The target is a metal ABC transporter ATPase from an unclassified Paraburkholderia, possibly just one domain of it.

Target sequence: MQIVYLGFAGTSQIEAEAASQLVRLERFSRSIAGCDLVIESVHAALPDHRANMPPGDARGRLFEARLDLIMRSGELVPIKRCVDANAQAAIQAAFNSAEEQLACNPVRSRS

Starting nanobody, numbered sequentially along the chain: QVQLQESGGGLVQPGGSLRLSCAASGTSIKYLPMGWYRQAPGKERELVASISSGGYAYYAESVEGRFTISRDNVKNTLYLQMNSLKPEDTAMYYCRDHYSDSWGQGTQVTVSS

Predicted starting complex, target first:
């Protein structure tokens, strides 16, 4: 797995988290060939009445994790983007969603 | 709103080359999971090539070694370079944004002697 960082420098803690999360997908290795992770530093959303966004870190930054599953058929399955003030938490949320999607959609896992 | 416009199709002899273009608007294609699909008459649409957000390229076995997917982030355009074309490559070719599940209208490629 390669990790692409946009707008900030990666850390060993982030790389260790991604590696740890990747282990969760090994049980689907018959259907997935791999995955790609892009992590982007984004600005915290302006406050509004739909306050669904976390507040950001001390500098008002949020991190968006974009996880693509690469199926053995060649099909790309992009996971919904996950945002958190903590980059490791955004990564964990993305892999939670990937695992849930693979478990709930066995037709995709058989491709 | 994402819009995709394919171009570059046409009539070509066996062994010839074409480069398909997919101009995108409404989104940047940088780090966007995208692909090329084709549909021949009477057949289902099939994946030809894809490129992941991180830049991993996949090719169908029937085109591997002959086709190359790439993108130009300045022009916001996805390409499919098609070399050593065969009559069985004749199809309507479509560009797809996998994230938004948007499709272009297609460009016809016809390979005949």
């Amino acid at each position: 797995m390669q990790i692409v960082y946009l707008g900030f420098a990666g850390t060993s803690q982030i790389e260790a988290e991604a590696a740890s999360q990747l282990v969760r997908l090994e049980r689907f290795s018959r259907s997935i060939a791999g995955c790609d992770l892009v992590i982007e530093s984004v600005h915290a959303a302006l406050p509004d009445h739909r306050a669904n966004m976390p507040p950001g870190d001390a500098r008002g930054r949020l991190f968006e994790a974009r996880l693509d599953l690469i199926m053995r058929s060649g099909e790309l399955v992009p996971i919904k983007r996950c945002v958190d003030a903590n980059a490791q938490a955004a990564i964990q949320a993305a892999f939670n969603s990937a695992e849930e999607q693979l478990a709930c959609n066995p037709v995709r896992s058989r491709s | 709103q994402v819009q995709l416009q394919e171009s570059g199709g046409g009539l070509v002899q066996p062994g010839g080359s074409l480069r398909l273009s997919c101009a995108a608007s409404g989104t940047s294609i940088k780090y966007l999971p995208m692909g090329w699909y084709r549909q021949a008459p009477g057949k289902e649409r099939e994946l030809v090539a894809s490129i992941s957000s991180g830049g991993y390229a996949y090719y169908a076995e029937s085109v591997e070694g002959r086709f190359t997917i790439s993108r130009d982030n300045v022009k916001n355009t996805l390409y499919l370079q098609m070399n050593s074309l065969k009559p069985e490559d004749t199809a309507m070719y479509y560009c797809r944004d996998h994230y938004s599940d948007s499709w272009g209208q297609g460009t016809q490629v016809t390979v005949s002697s």

All structures and outcomes here come from computational prediction, not from measurement.

## Candidate 1: S100Y

With S100Y, the binder is expected to bind about as tightly as the starting design. Neither serine nor tyrosine makes steady contact with the target from this CDR3 position, so the added ring seems to have nothing to work on. The starting design stays.

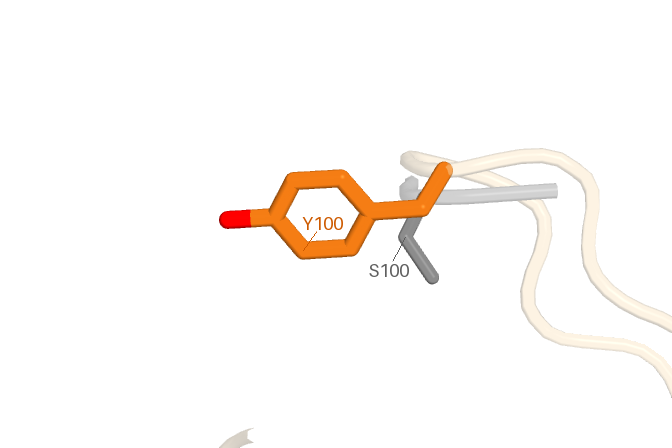
S100Y, with no target residue near enough to draw; close-ups show old side chains in gray, new ones in orange and target residues in blue. These views use one predicted model apiece and draw its polar contacts as dashes; a bond that most other predictions lack is treated as absent in the text.

## Candidate 2: I51P/G55Y/R96K/Y99E

If I51P/G55Y/R96K/Y99E is introduced, the predicted verdict is severe impairment, and the binder cannot be placed reliably. In the starting design, CDR3's Arg96 forms a salt bridge with target Glu75 and Tyr99 rests on target Pro78 and Arg81, while CDR2's Ile51 and Gly55 only graze the target. Proline could distort CDR2 and glutamate removes an aromatic surface, but no single replacement can be blamed.

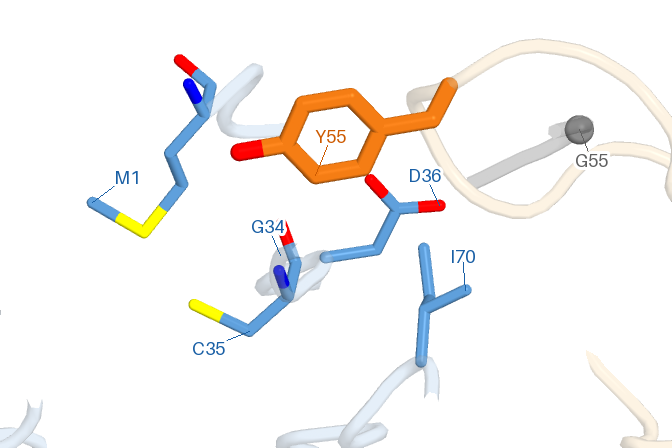
G55Y laid onto the earlier pose, near target Gly34, Cys35, Asp36 and Ile70.

## Candidate 3: L32R/S53E/G55S/Y58K

One would expect the L32R/S53E/G55S/Y58K variant to bind far more weakly than the starting design. No trustworthy pose emerges. Of the original CDR2 residues, Ser53 hydrogen-bonds to target Asp68 and Tyr58 to the backbone of target Ser73; Leu32 in CDR1 just brushes target Arg81. Glutamate near Asp68 and arginine near Arg81 could both bring like charges together, though neither is tested alone.

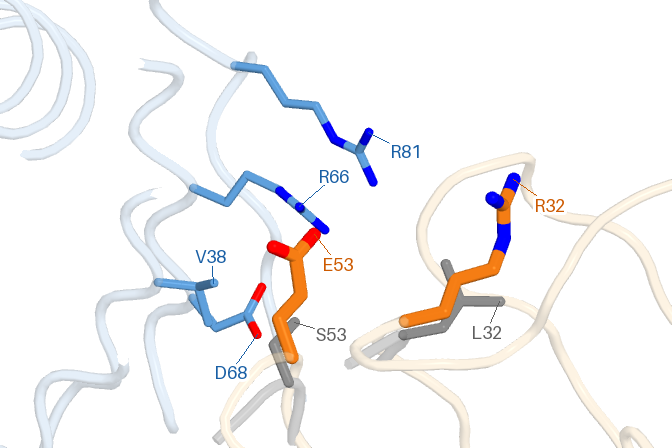
S53E and L32R with target Val38, Arg66, Asp68 and Arg81.

## Candidate 4: P33N/I51M/Y58I/Y99Q

P33N/I51M/Y58I/Y99Q leaves the binder's predicted hold much looser, with no dependable pose. Three rings go at once: CDR1's Pro33 from against target Asp68 and Pro78, Tyr58 from against target Gly74, and Tyr99 from against target Pro78 and Arg81. Lost packing is a plausible cause, but the individual effects cannot be separated.

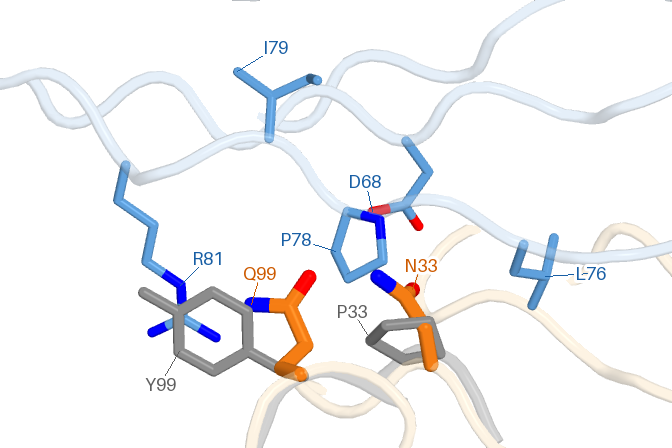
P33N and Y99Q laid onto the earlier pose, near target Asp68, Leu76, Pro78 and Arg81.

## Candidate 5: S52Y

The S52Y change is predicted to hurt binding. Ser52 in CDR2 hydrogen-bonds to target Asp36 and fits against target Leu76. With tyrosine, the binder adopts a different pose, and the ring meets target Pro54, Leu62, Val83 and Asp84. The original site probably lacks room for so large a side chain.

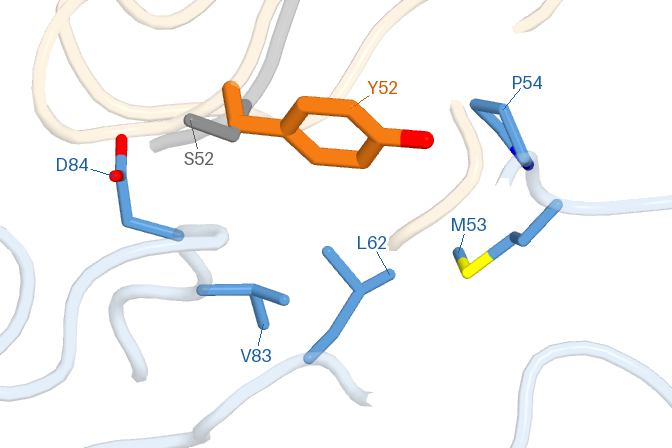
S52Y with the old binder laid onto the new pose, near target Pro54, Leu62, Val83 and Asp84.

## Candidate 6: S53K

With S53K, the binder is expected to bind far less tightly, and its placement becomes uncertain. Ser53 hydrogen-bonds to target Asp68 through both backbone and side chain. Lysine might seem a natural partner for aspartate, but it is much longer, and target Arg66 lies nearby. A compact hydroxyl apparently suits this spot better than a complementary charge.

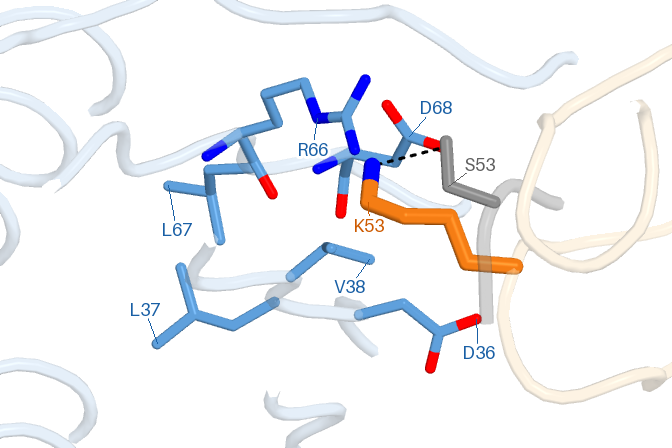
S53K with target Asp36, Val38, Arg66 and Asp68.

## Candidate 7: Y56I

If Y56I is introduced, the predicted verdict is improvement. Tyr56 in CDR2 leans on target Ile70, whereas isoleucine packs against both Ile70 and Asp36. The backbone of binder Gly54 also gains a hydrogen bond to target Gln2. The smaller, branched side chain may let the loop settle closer. This becomes the best design so far.

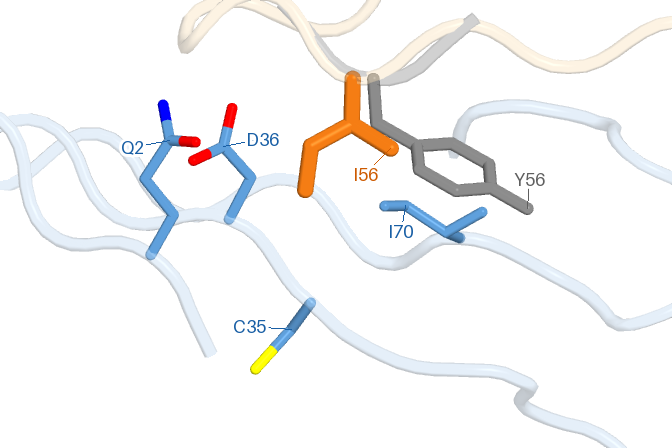
Y56I with target Gln2, Cys35, Asp36 and Ile70.

## Candidate 8: L32A/G54I/I56L/R96G

One would expect the L32A/G54I/I56L/R96G variant to bind much more weakly than the best design so far. Ile54 packs against target Gln2, Val4 and Asp36 but lacks glycine's backbone hydrogen bonds to Gln2 and Asp36. Leu56 loses target Ile70, Gly96 cannot bridge to target Glu75, and Ala32 has no steady partner. Binder Tyr58 also shifts off target Ser73. The new packing seemingly cannot offset these combined losses.

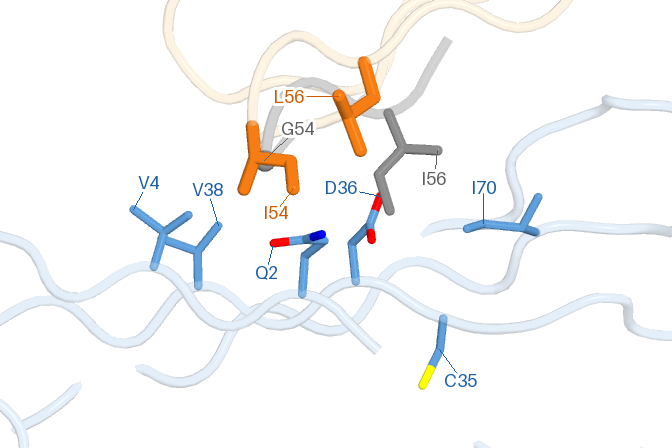
G54I and I56L with target Gln2, Val4, Asp36 and Ile70.

## Candidate 9: L32N/G54S/I56Y/A57T

L32N/G54S/I56Y/A57T leaves the predicted hold looser than that of the best design so far. Asn32 gains a hydrogen bond to target Arg66, but Ser54, while bonding to target Asp36, drops the bond to Gln2. Tyr56 again reaches only target Ile70, position 57 remains out of contact, and binder Ser53 loses its backbone bond to target Asp68. Undoing the favorable Y56I probably contributes.

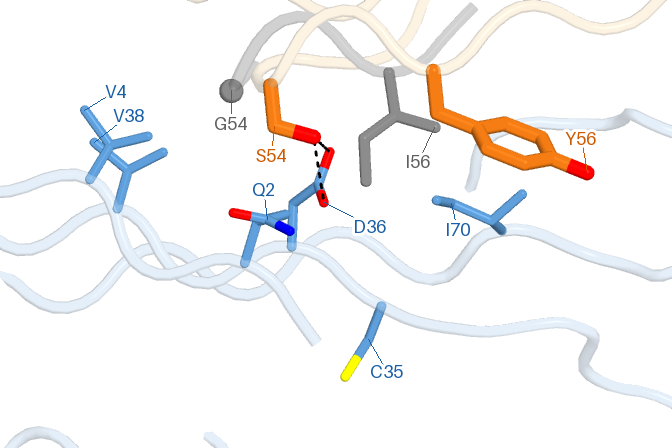
G54S and I56Y with target Gln2, Val4, Asp36 and Ile70.

## Candidate 10: H98W

The H98W change is predicted to help binding. Tryptophan in CDR3 preserves histidine's hydrogen bond to the backbone of target Leu76 and its packing on Leu76 and Pro78, and extends over Glu75. Binder Pro33 now touches Leu76 too. The salt bridge from binder Arg96 to Glu75 disappears, suggesting that broader coverage of this strand is worth more. Trp98 joins Ile56 in the best design so far.

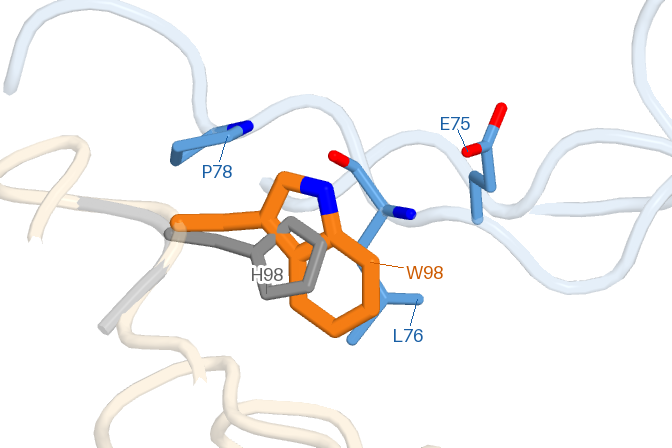
H98W with target Glu75, Leu76 and Pro78.

## Candidate 11: K30R/L32N/S52T/S100Y

With K30R/L32N/S52T/S100Y, the binder is expected to bind more tightly. In CDR1, Lys30 only skims target Arg66, while Arg30 forms a salt bridge with target Glu40 and a backbone hydrogen bond to Arg66, despite their like charges. Asn32 and the backbone of binder Tyr31 both hydrogen-bond to target Arg81. Thr52 keeps the bond to target Asp36 and adds packing on Ile70. Tyr100 has no steady contact, and binder Tyr99 slips off target Pro78. The credit cannot be divided, and all four replacements are carried forward.

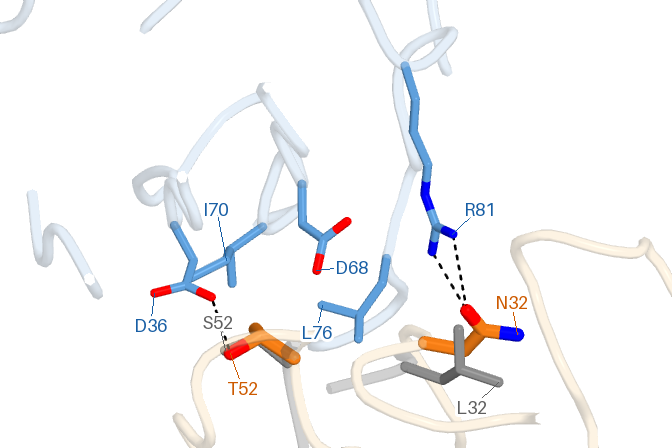
S52T and L32N with target Asp36, Ile70, Leu76 and Arg81.

## Candidate 12: P33R

If P33R is introduced, the predicted verdict is heavy impairment, with no convincing pose. Binder Pro33 nestles among target Asp68, Leu76 and Pro78. Arginine could in principle pair with the aspartate, but this partly hydrophobic spot is probably too cramped for it, and the loop also loses proline's rigidity.

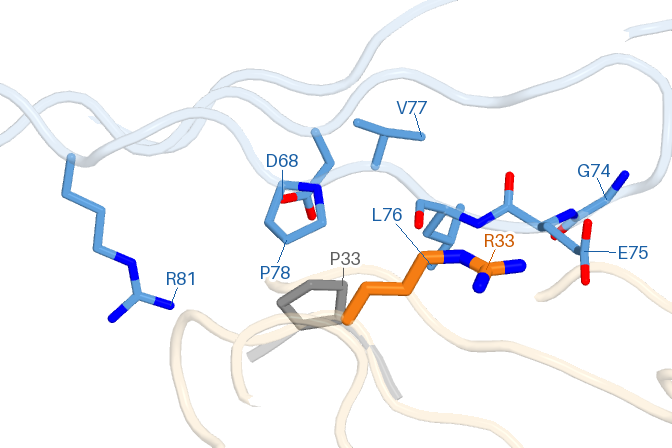
P33R laid onto the earlier pose, near target Asp68, Leu76 and Pro78.

## Candidate 13: R30N/G54T/Y58N/W98F

One would expect the R30N/G54T/Y58N/W98F variant to bind far more weakly than the best design so far. Asn30 loses the links to target Glu40 and Arg66, and Asn58 those to Ser73 and Gly74. Thr54 bonds to target Asp36 but not Gln2, and binder Ile56 leaves target Ile70. Phe98 retains the packing but has no ring NH to offer the backbone of target Leu76. The damage may well be cumulative, as all three CDRs lose hydrogen bonds.

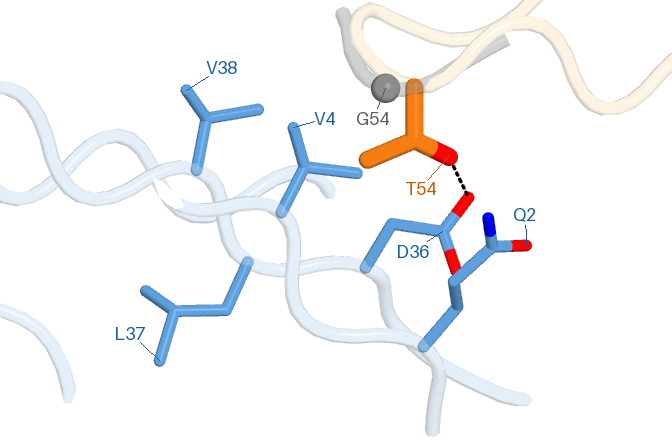
G54T with target Gln2, Val4, Asp36 and Val38.

## Candidate 14: G54S

G54S leaves the predicted hold looser than that of the best design so far. Serine adds a side-chain hydrogen bond to target Asp36 and touches Val4, but the backbone bond to Gln2 goes, and binder Ile56 comes away from Asp36 and Ile70. Even a small side chain seems to disturb the seating of CDR2, consistent with the poorer results of the combinations carrying serine, threonine or isoleucine here.

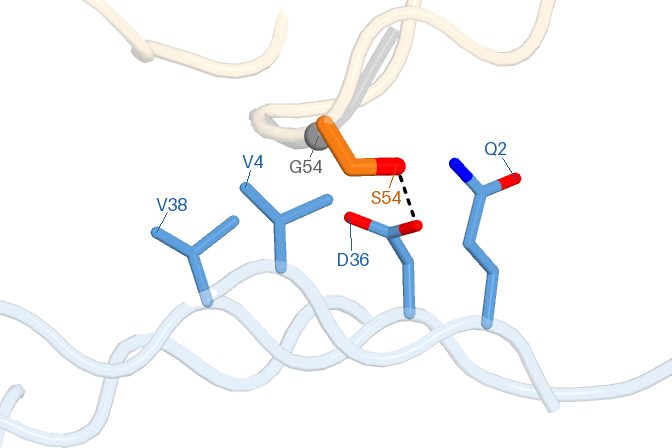
G54S with target Gln2, Val4, Asp36 and Val38.

## Candidate 15: Y99S

The Y99S change is predicted to hurt binding. Tyrosine lies against target Arg81, whereas serine makes only glancing contact with target Pro78. Binder Arg30 also loses its links to target Glu40 and Arg66. Aromatic rings pack well against arginine, and this one may help steady the neighboring CDR1 contacts.

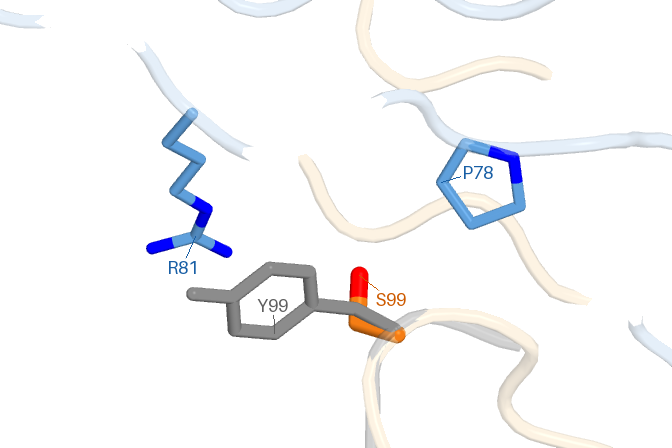
Y99S with target Pro78 and Arg81.

## Candidate 16: I29V

With I29V, the binder is expected to bind about as tightly as the best design so far. Neither residue engages the target from this CDR1 position. Binder Tyr99 regains target Pro78 while binder Tyr31 loses its backbone bond to target Arg81, shifts that may cancel out. Ile29 stays.

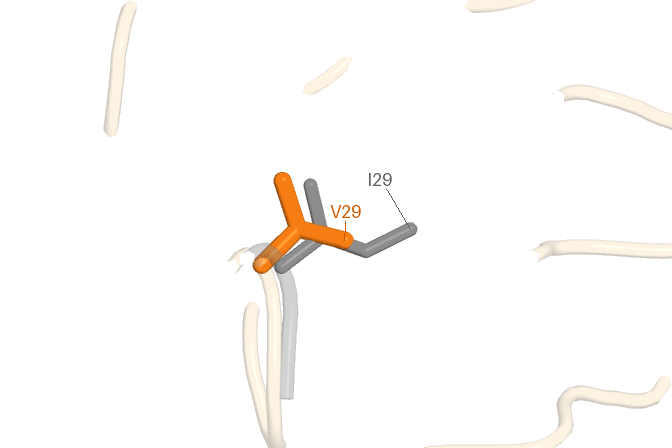
I29V, with no target residue near enough to draw.

## Candidate 17: Y58H

If Y58H is introduced, the predicted verdict is essentially no change. Histidine reproduces tyrosine's hydrogen bond to the backbone of target Ser73 and its packing on Ser73 and Gly74. Either ring appears adequate, since both offer a flat face and a hydrogen-bond donor. Tyr58 is kept.

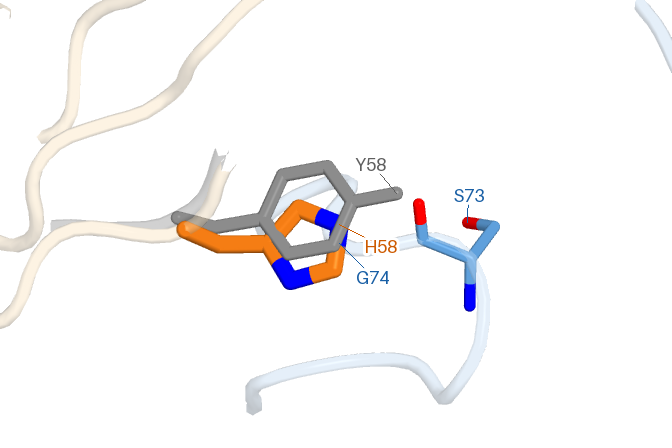
Y58H with target Ser73 and Gly74.

## Candidate 18: Y31F/S50G/S53D/Y99H

One would expect the Y31F/S50G/S53D/Y99H variant to bind far more weakly than the best design so far. No reliable pose is found. Before the change, Tyr31 rests on target Leu6, Ser50 hydrogen-bonds to the backbone of target Gly74, Ser53 bonds to target Asp68, and Tyr99 covers target Arg81. Glycine removes a bonding hydroxyl and aspartate would put acid beside acid, though neither effect is isolated.

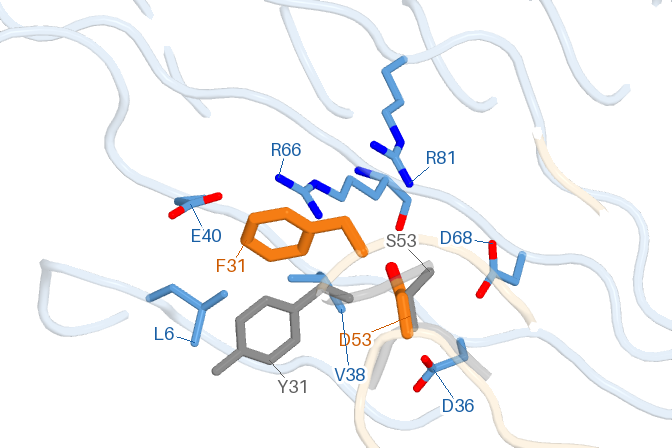
S53D and Y31F laid onto the earlier pose, near target Leu6, Arg66, Asp68 and Arg81.

## The design and its target

The best design overall is candidate 11, which carries K30R/L32N/S52T/Y56I/H98W/S100Y. It has a confidently modelled interface and is predicted to bind far better than the starting nanobody.

Final sequence: QVQLQESGGGLVQPGGSLRLSCAASGTSIRYNPMGWYRQAPGKERELVASITSGGIAYYAESVEGRFTISRDNVKNTLYLQMNSLKPEDTAMYYCRDWYYDSWGQGTQVTVSS

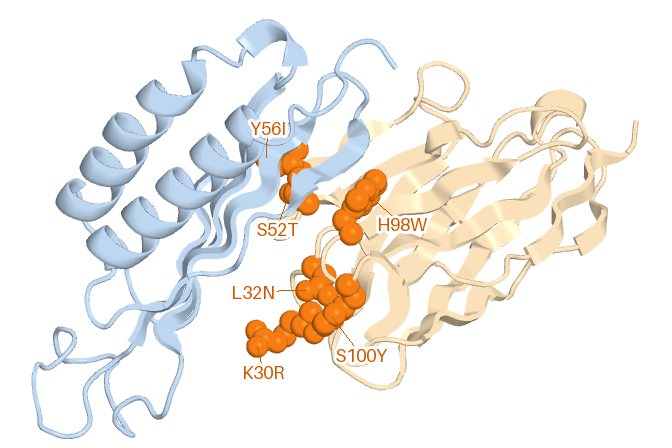
The final complex, with the target in pale blue, the binder in pale orange and side chains that differ from the start as orange spheres.

The predictions favor a compact CDR2 against the target strands bearing Gln2, Asp36, Asp68 and Ile70: serine or threonine at binder position 52, serine at 53, glycine at 54 and isoleucine at 56. Along target Ser73 to Pro78, they favor side chains that both pack and hydrogen-bond to the backbone, namely tryptophan at 98 and tyrosine or histidine at 58. Binder Ser50 and framework Tyr37 and Leu47 also contact this stretch, though none is tested alone.

Binder Pro33 suits the space among target Asp68, Leu76 and Pro78, and Tyr99 suits target Arg81. Arg30 and Asn32 supply polar links to target Glu40, Arg66 and Arg81, with support only as part of a combination. The replacements tried alone at binder positions 29 and 100 make little difference.

The predictions argue against bulk at binder position 52, adding a side chain at 54, shrinking Tyr99 to serine, and placing long, positively charged residues at 33 or 53, even with target Asp68 close by.